A hydrophobic patch flanked by exposed backbone and acidic side chains asks two things of a binder: it must cover the nonpolar surface, and it must offer partners to the polar groups buried alongside. That was the problem for an antibody Fv directed at a MobA-like NTP transferase domain-containing protein from unclassified Euryarchaeota. Every structure and effect described here rests on computer prediction, not measurement.

The target sequence was: MSCTCVILAGGTSFRMKEDKALLFDNVNQLNQRLTDLGFTTVIACGNKNRVDLFDGNCIPDPSDADSLSDVIRFFVNSTEGEIQFFPCDMYLLSAESIQSILNQLPGIPVDHNGREQYTLARTHSGWIPSKQTTLRELFATFPRNDMGEHGIELMNFNHPDQLEVLSKLNR

The starting Fv was: VH: EVQLVESGGGLVQPGGSLRLSCAASGFTDDNYYIHWVRQAPGKGLEWVASIYASQDLTYYADSVKGRFTISADTSKNTAYLQMNSLRAEDTAVYYCARATVLDNRAMRYWGQGTLVTVSS VL: DIQMTQSPSSLSASVGDRVTITCRASQSILNLLAWYQQKPGKAPKLLIYSAFRLQSGVPSRFSGSRSGTDFTLTISSLQPEDFATYYCQQTNRKHQTFGQGTKVEIK

Structure prediction before any mutation:
């Protein structure tokens, strides 16, 4: 059973306009790594005026999507296979951590601080997602995956000040 | 049992117009691409135009831009190619093809084609 | 536009032979490449997408590979029904392009 990778590059990064070039480089680098590993990839680009923003298969959100849960359901319902989601703003993700995420069993990875990282979810084949609006409720029944030493790289930053703090921690 | 059927081909003079239709049946997905691809007699495949139907996003080859218009009527499960200012080099079999959003625009389903001949 | 250079333009092979067809992109297309089979008088049929992924119902003797911008379609053991013309297609850009085709003739 093959896995499709979906990079969530929609509205979660819009409020960081000054980081547009960083976002673009991170999405392109991640997509390049995933395609070099042989995965089918999709970039969920949010608004349809962003379909030309990235190289690759950019798919706008469904016109009736009101939440990230709606976007996730849309992609899950587009295949019977597994999906590995990636957020667009995880700047510390090494090649080793990406491989660890790709090797996880269906579930929700947990970062170094014990936070559940729903935008790194691995879905199982044939999953029928609920209509819940929060990601926590959407993935309530998924097992949680301990990512060990890779947990620090799973920290999700979408603000310039937090990005600077993350850079200092990464020394 | 999914099917795409093209229609509307025929003989037309240079400078004339034709409208091709691509009728779809058996599909349940509302989020798809429709592509038009043509093949001149004895030649290879040439992409012509694409539409992402639910978002009305359209794309055209440079050779047809400004002359051809792709559209879709999702309520009729039909896509169209309006061809204006036709030239002899537009002579070809025109195929419609369909892709899902996870197909990376690869053309999973094809019709049988409709012949367009542009000749005096 | 991205040019797709396909080779050879034709080949002859015997039933049971391993056949390889190559396609080179003029610039990076990631793995956004598809392979099609077309028999005379018929529409093309998708064989492989995302450079590696076998379309449902396509025999496992067909496979795809990638090295940089070079892509290969392999038929591991040619069968009589594989007589056809094969096309690659890049799908990385909205302006899609096909290779010129490779005609496979069975001796």
């Amino acid at each position: 059973m093959s896995c499709t990778c979906v990079i969530l590059a929609g509205g979660t990064s819009f409020r960081m306009k000054e980081d547009k070039a960083l976002l673009f480089d991170n999405v392109n680098q991640l997509n390049q790594r995933l395609t070099d590993l042989g995965f089918t990839t999709v970039i969920a680009c949010g608004n349809k005026n962003r379909v030309d923003l990235f190289d690759g298969n950019c798919i706008p959100d469904p016109s009736d999507a009101d939440s990230l849960s709606d976007v996730i359901r849309f992609f899950v319902n587009s295949t019977e296979g597994e999906i590995q989601f990636f957020p667009c703003d995880m700047y510390l993700l090494s090649a080793e951590s990406i491989q660890s995420i790709l090797n996880q069993l269906p579930g929700i990875p947990v970062d170094h601080n014990g936070r559940e990282q729903y935008t790194l979810a691995r879905t199982h084949s044939g999953w029928i997602p609920s209509k819940q609006t929060t990601l926590r409720e959407l993935f309530a029944t998924f097992p949680r995956n301990d990512m060990g030493e890779h947990g620090i790289e799973l920290m999700n930053f979408n603000h310039p000040d937090q990005l600077e703090v993350l850079s200092k921690l990464n020394r | 049992e999914v099917q795409l059927v093209e229609s509307g081909g025929g003989l037309v003079q240079p400078g004339g117009s034709l409208r091709l239709s691509c009728a779809a049946s058996g599909f349940t997905d509302d989020n798809y691409y429709i592509h038009w691809v043509r093949q001149a007699p004895g030649k290879g495949l040439e992409w012509v135009a694409s539409i992402y139907a639910s978002q009305d996003l359209t794309y055209y080859a440079d050779s047809v831009k400004g002359r051809f218009t792709i559209s879709a009527d999702t309520s009729k499960n039909t896509a169209y190619l309006q061809m204006n200012s036709l030239r002899a080099e537009d002579t070809a079999v025109y195929y419609c093809a369909r892709a899902t959003v996870l197909d990376n625009r690869a053309m999973r389903y094809w019709g049988q084609g409709t012949l367009v001949t542009v000749s005096s | 536009d991205i040019q797709m250079t396909q080779s050879p333009s034709s080949l002859s092979a015997s039933v049971g032979d391993r056949v390889t067809i190559t396609c080179r992109a003029s610039q990076s297309i990631l793995n956004l490449l598809a392979w099609y089979q077309q028999k005379p008088g018929k529409a093309p049929k998708l064989l492989i997408y995302s450079a590696f992924r076998l379309q449902s119902g396509v025999p496992s003797r067909f496979s795809g590979s990638r090295s940089g911008t070079d892509f290969t379609l392999t038929i591991s053991s040619l069968q009589p029904e594989d007589f056809a013309t094969y096309y690659c297609q890049q799908t990385n850009r909205k302006h899609q392009t096909f290779g010129q085709g490779t005609k496979v003739e069975i001796k």

Numbering runs sequentially along each chain rather than by an antibody scheme. Binder residues are marked VH or VL, and all others belong to the target. At the start, the VH loops lay over target I59, P60, F74 and F75, while the VL loops reached T35, T40 and G56 and formed salt bridges with D52 and D55. This design was the first reference, meaning the best so far, from which each variant was made.

The VH Y52->D variant was predicted to bind the target far worse. The CDR-H2 tyrosine had rested against target P60, whereas aspartate found no lasting partner. A short carboxylate is probably a poor substitute for an aromatic face against a proline ring, and the tyrosine stayed.

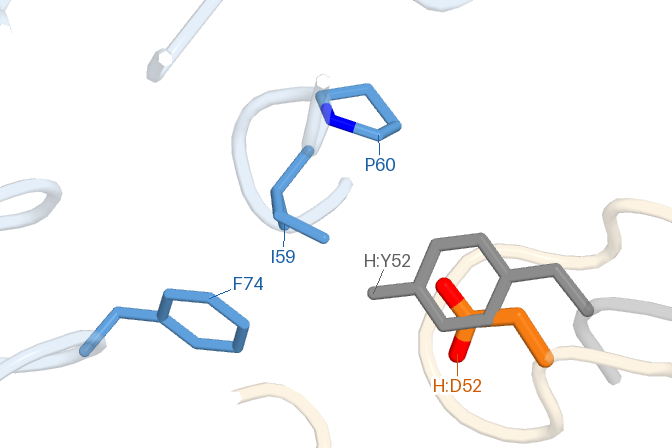
VH Y52->D near target I59, P60 and F74, with the old side chain in gray, the new one in orange and target residues in blue. Only one of the repeated predictions is pictured each time, with dashes for its possible hydrogen bonds; some don't hold up in repeat predictions, and the text doesn't count them.

In the VH V101->I variant, the modelled hold on the target was stronger. This CDR-H3 residue kept its backbone hydrogen bond to target N57 and its packing against I59 and F74, and now also reached F75 and S78. The extra carbon plausibly filled spare room while preserving the beta-branched shape. Hydrogen bonds also appeared from VL R53 to the target C3 backbone and from VL N92 to target D55. This became the reference.

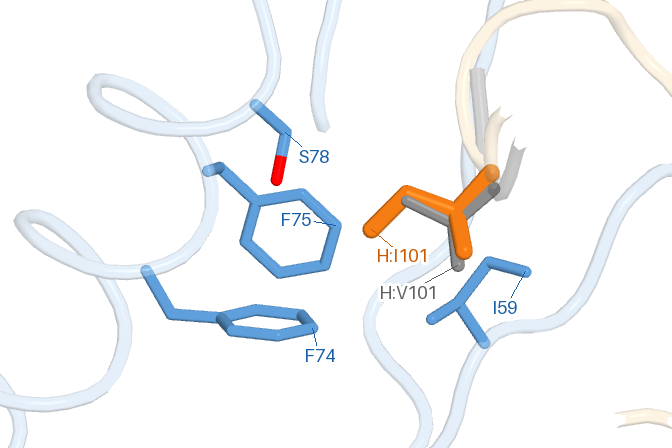
VH V101->I with target I59, F74, F75 and S78.

VH D30->S + VH Q55->E + VH L102->M + VL L32->M made the Fv a more potent binder than the reference in the prediction. In CDR-H3, methionine kept leucine's contacts with target V42, S78 and T79 and exchanged F75 for T4 and I83, as a longer, flexible chain might. VH E55 retained the backbone bond to target K48, but left P60 and bonded to the backbone of S63 instead of D61. VH position 30 still had no stable contact, and VL M32 lay on target G56 as leucine had. All four edits were carried forward, their separate contributions unknown.

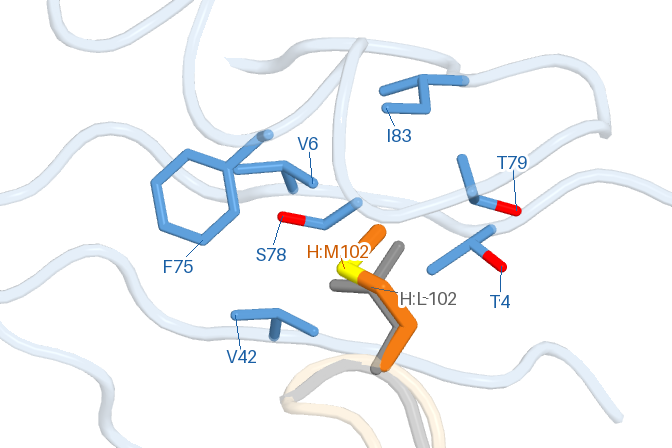
VH L102->M among target T4, V6, V42, F75, S78, T79 and I83.

Edited by VH I101->F + VL L30->I + VL F52->V, the binder was expected to bind far less strongly. The new phenylalanine reached target V42 while VH M102 lost that contact, suggesting that the neighbours competed for space. In CDR-L2, valine gave up the ring's contact with target G38, and in CDR-L1, isoleucine traded Q32 for D55. Any of these could have contributed, and none was kept.

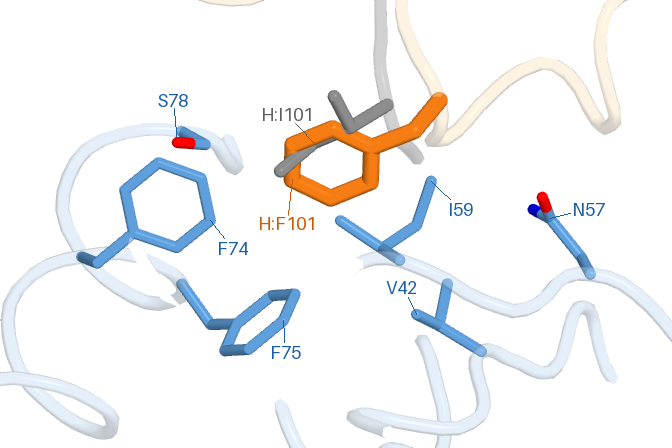
VH I101->F with target V42, N57, I59, F74, F75 and S78.

For VL L30->F + VL N31->R + VL R53->T, the takeaway was that predicted binding deteriorated sharply. Phenylalanine touched more of the target than leucine had, but arginine replaced asparagine's hydrogen bonds to the target T35 and F39 backbones with a bond to G38. Threonine lost the bonds to target S2 and T40, and VL S50 also let go of T40. The added packing apparently could not make up for this disrupted polar network, and the reference stood.

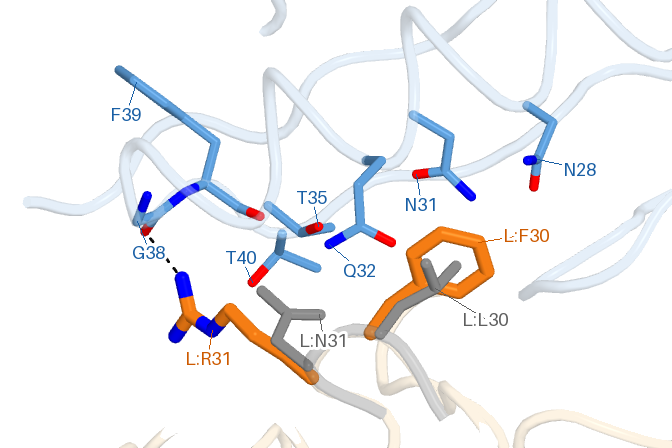
VL L30->F + VL N31->R with target N28, N31, Q32, T35, G38, F39 and T40.

The VH T100->N + VH D103->T + VL N92->F variant was predicted to bind better. VH N100 hydrogen-bonded to the target S78 backbone, where threonine had made no consistent contact, while VH T103 only grazed target N57. In CDR-L3, phenylalanine gave up asparagine's side-chain bond to target G56 but kept the main-chain one and lay against D55 and G56. Glycine leaves the backbone accessible to a ring, which may have helped, although no edit was tested alone. All three entered the reference.

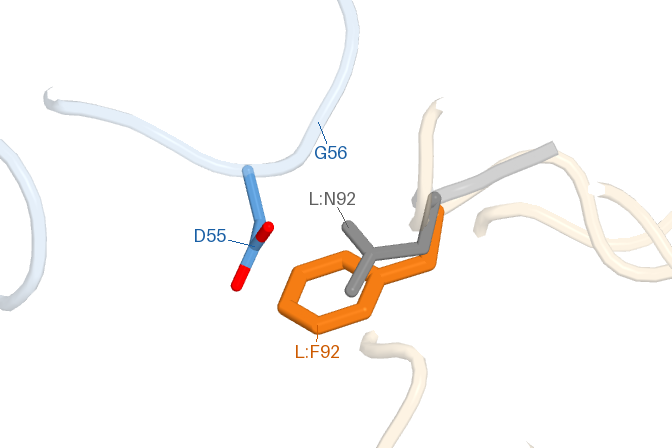
VL N92->F beside target D55 and G56.

With VH Y33->R + VH N100->Y + VH I101->E, the computed hold on the target was much weaker. Glutamate left target I59 and F74 for T79 and E80, losing the backbone bond to N57, probably because a charge is costly to bury in that patch. VH Y100 lost the bond to target S78, and VH R33 merely brushed target I59, where tyrosine had packed. VH Y52 also came off target P60. The variant was dropped.

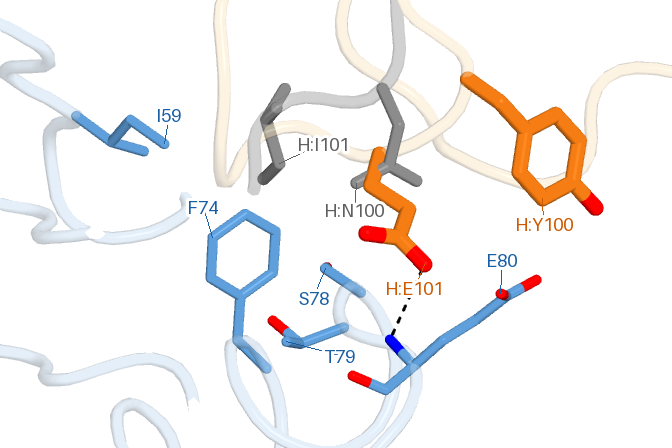
VH I101->E + VH N100->Y with target I59, F74, S78, T79 and E80.

VH I101->Y rendered the Fv a less potent binder than the reference, as modelled. Tyrosine kept isoleucine's contacts, added target F75 and hydrogen-bonded to S78. However, VH N100 lost its bond to target S78 and VH M102 came off target V42. The larger ring seems to have gained its contacts at its neighbours' expense, and isoleucine was retained.

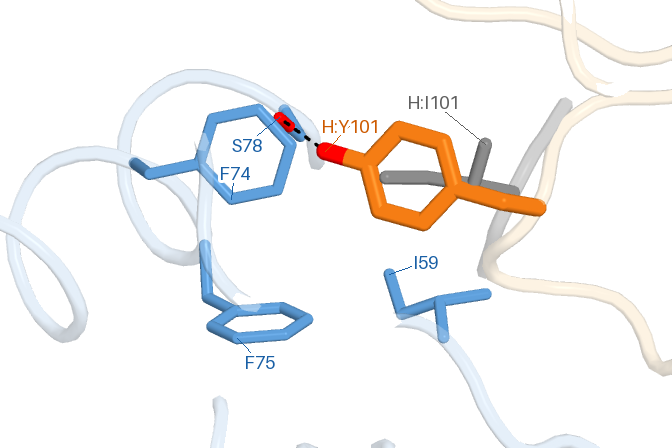
VH I101->Y with target I59, F74, F75 and S78.

After the VL L30->V edit, the binder was expected to bind about as strongly. Valine no longer reached target N31 but still covered Q32 and T35, which suggests that a smaller aliphatic group was enough on this helix. The reference kept its leucine.

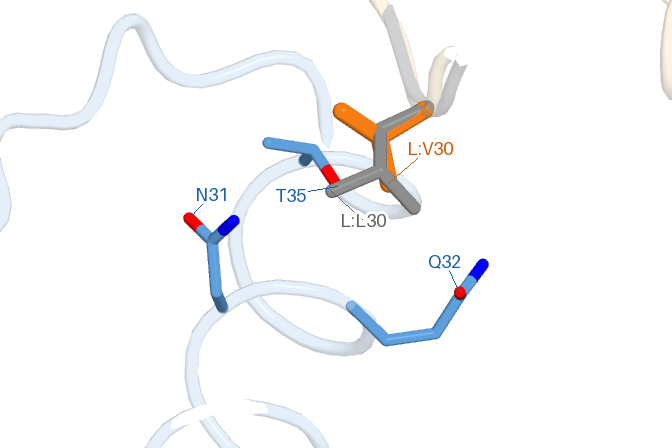
VL L30->V beside target N31, Q32 and T35.

For VH N31->D, predicted binding held roughly steady. This CDR-H1 residue leaned on target F74 as either an amide or a carboxylate, so their similar shape probably mattered more than the charge. The edit was not adopted.

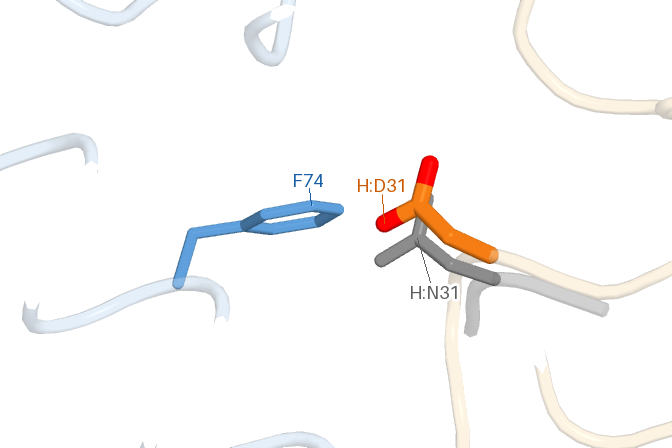
VH N31->D beside target F74.

The VH Y33->F + VH I101->Y + VH N104->D + VL L30->Q variant bound about equally well in the prediction. Its pose shifted, however. VH Y101 sat on target S78, T79 and E80, while VH F33 and VH D104 lost the contacts with target I59 and N57, respectively. VL Q30 hydrogen-bonded to target T35 and T41, and VH E55 gained target P62 and S63. These gains may have offset the losses, so a tyrosine that hurt alone was tolerated in a different arrangement. The reference did not change.

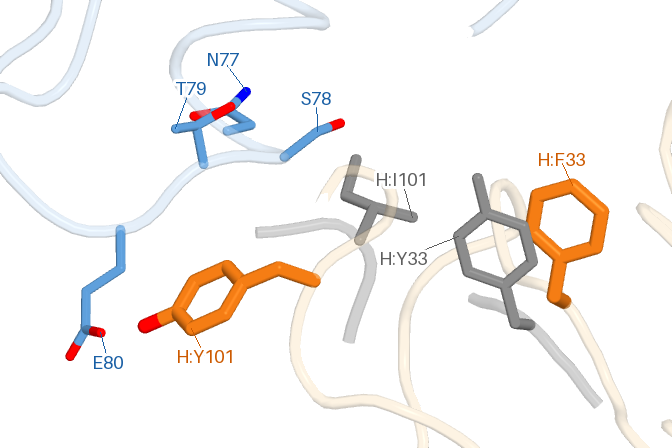
VH I101->Y + VH Y33->F with target N77, S78, T79 and E80, the old binder superposed on the new pose.

In the VH L57->Y + VH I101->T + VH R105->I variant, the modelled grip was far weaker. Threonine, smaller and more polar than isoleucine, lost target N57, I59 and F74 and only skimmed S78. VH I105 lacked arginine's bond to the target G56 backbone, and VH M102 left target T4 and V42. VH Y57 stayed on target V51 and added a bond to D52, but the rearranged CDR-H3 contacts likely outweighed this. The edits were discarded.

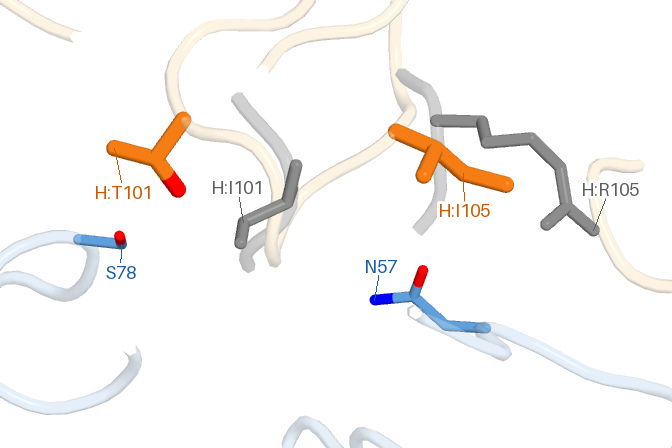
VH I101->T + VH R105->I with target N57 and S78, the old binder superposed on the new pose.

VL F92->Y left predicted binding potency about level with the reference. Both rings covered target D55 and G56 with the same main-chain hydrogen bond. The hydroxyl found no evident partner, and phenylalanine stayed.

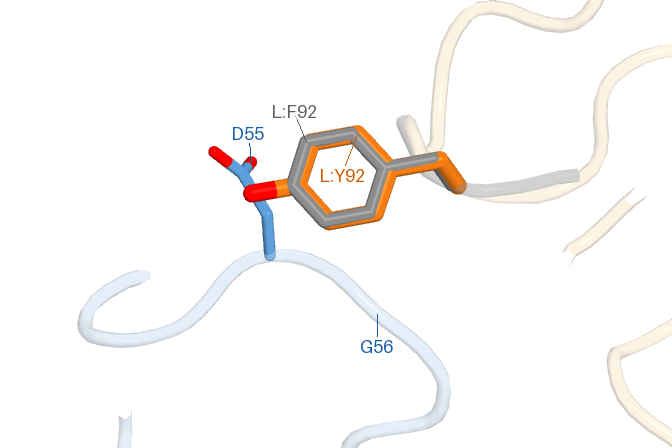
VL F92->Y beside target D55 and G56.

With the VH Y33->F edit alone, the Fv was expected to bind about as strongly as the reference. The CDR-H1 ring still met target I59, implying that the hydroxyl contributed little. The reference kept its tyrosine.

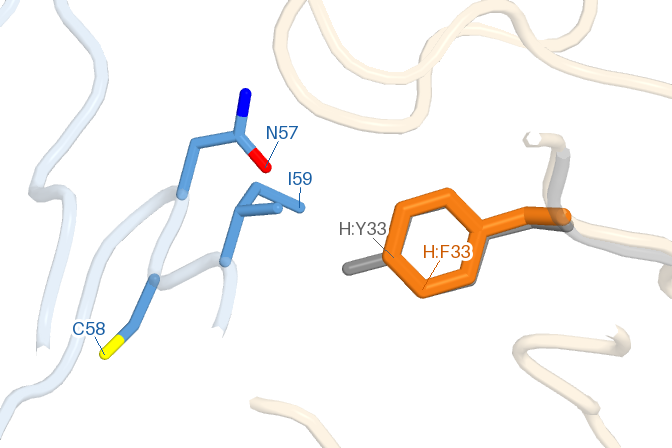
VH Y33->F with target N57, C58 and I59.

The result for VH Y33->I + VL Y49->L + VL F52->W + VL F92->P was that computed binding deteriorated. Proline, which has no amide hydrogen and restricts the backbone, lost the main-chain bond to target G56 and the packing against D55. VH I33 fell short of target I59. VL W52 added target M1 and a bond to the G38 backbone, while framework position VL 49 remained at the fringe of target T40. The losses at VH 33 and VL 92 were plausible causes, though neither was isolated, and nothing was carried forward.

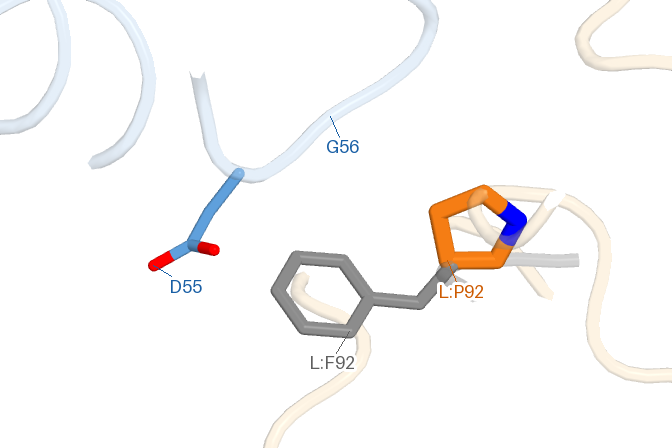
VL F92->P beside target D55 and G56.

In the variant with only VL F52->W, the predicted hold was essentially unchanged. Tryptophan covered target G38 as phenylalanine had and added a hydrogen bond to its backbone, without evident benefit. It was therefore unlikely to explain the preceding loss by itself, and the reference stood.

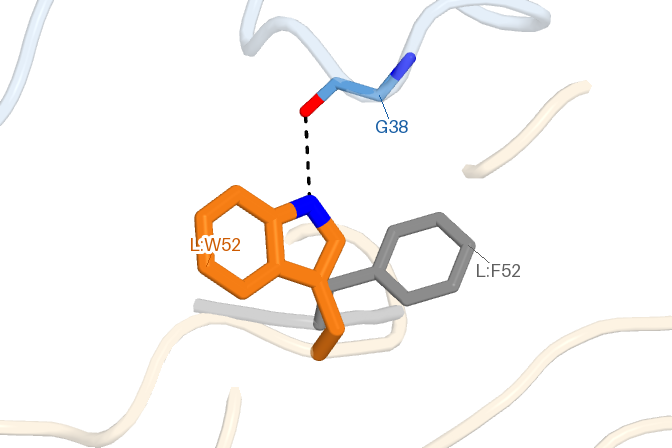
VL F52->W beside target G38.

The best design overall was the sixth variant, which had accumulated VH D30->S + VH Q55->E + VH T100->N + VH V101->I + VH L102->M + VH D103->T + VL L32->M + VL N92->F. It was predicted to bind far better than the start, with a confidently modelled interface.

Its sequence was: VH: EVQLVESGGGLVQPGGSLRLSCAASGFTDSNYYIHWVRQAPGKGLEWVASIYASEDLTYYADSVKGRFTISADTSKNTAYLQMNSLRAEDTAVYYCARANIMTNRAMRYWGQGTLVTVSS VL: DIQMTQSPSSLSASVGDRVTITCRASQSILNMLAWYQQKPGKAPKLLIYSAFRLQSGVPSRFSGSRSGTDFTLTISSLQPEDFATYYCQQTFRKHQTFGQGTKVEIK

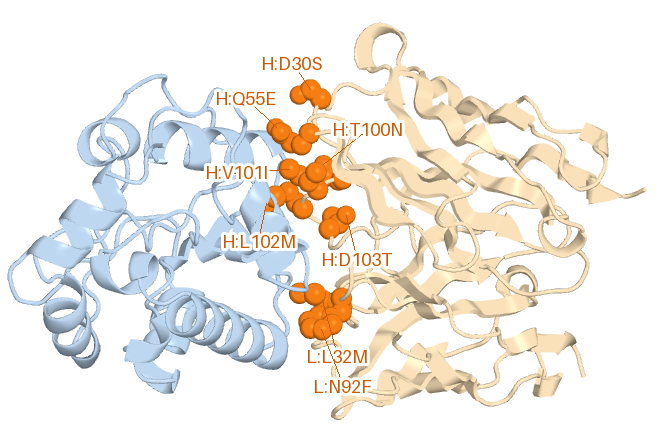
The final complex, with the target in pale blue, the binder in pale orange and side chains that differ from the start as orange spheres.

For this target, the predictions favored a hydrophobic CDR-H3 tip. Isoleucine at VH 101, against target I59 and F74 and backbone-bonded to N57, was the only improvement shown by a single edit. Methionine at VH 102, reaching target T4, V42 and I83, and asparagine at VH 100, bonding to target S78, came with improved combinations. Around them, the favored designs placed aromatic rings at VH 52 on target P60, VH 33 on target I59, VL 52 on target G38 and VL 92 on target D55 and G56, and the last three accepted a different ring. Leucine or valine served at VL 30, while polar side chains at VL 31, VL 50 and VL 53 bonded to target T35, F39 and T40.

The predictions argued against aspartate at VH 52 and, in this pose, a bulky ring at VH 101. On the less direct evidence of combined edits, they also disfavored a charged or small polar residue at VH 101, proline at VL 92, and giving up the VL hydrogen bonds around target T40.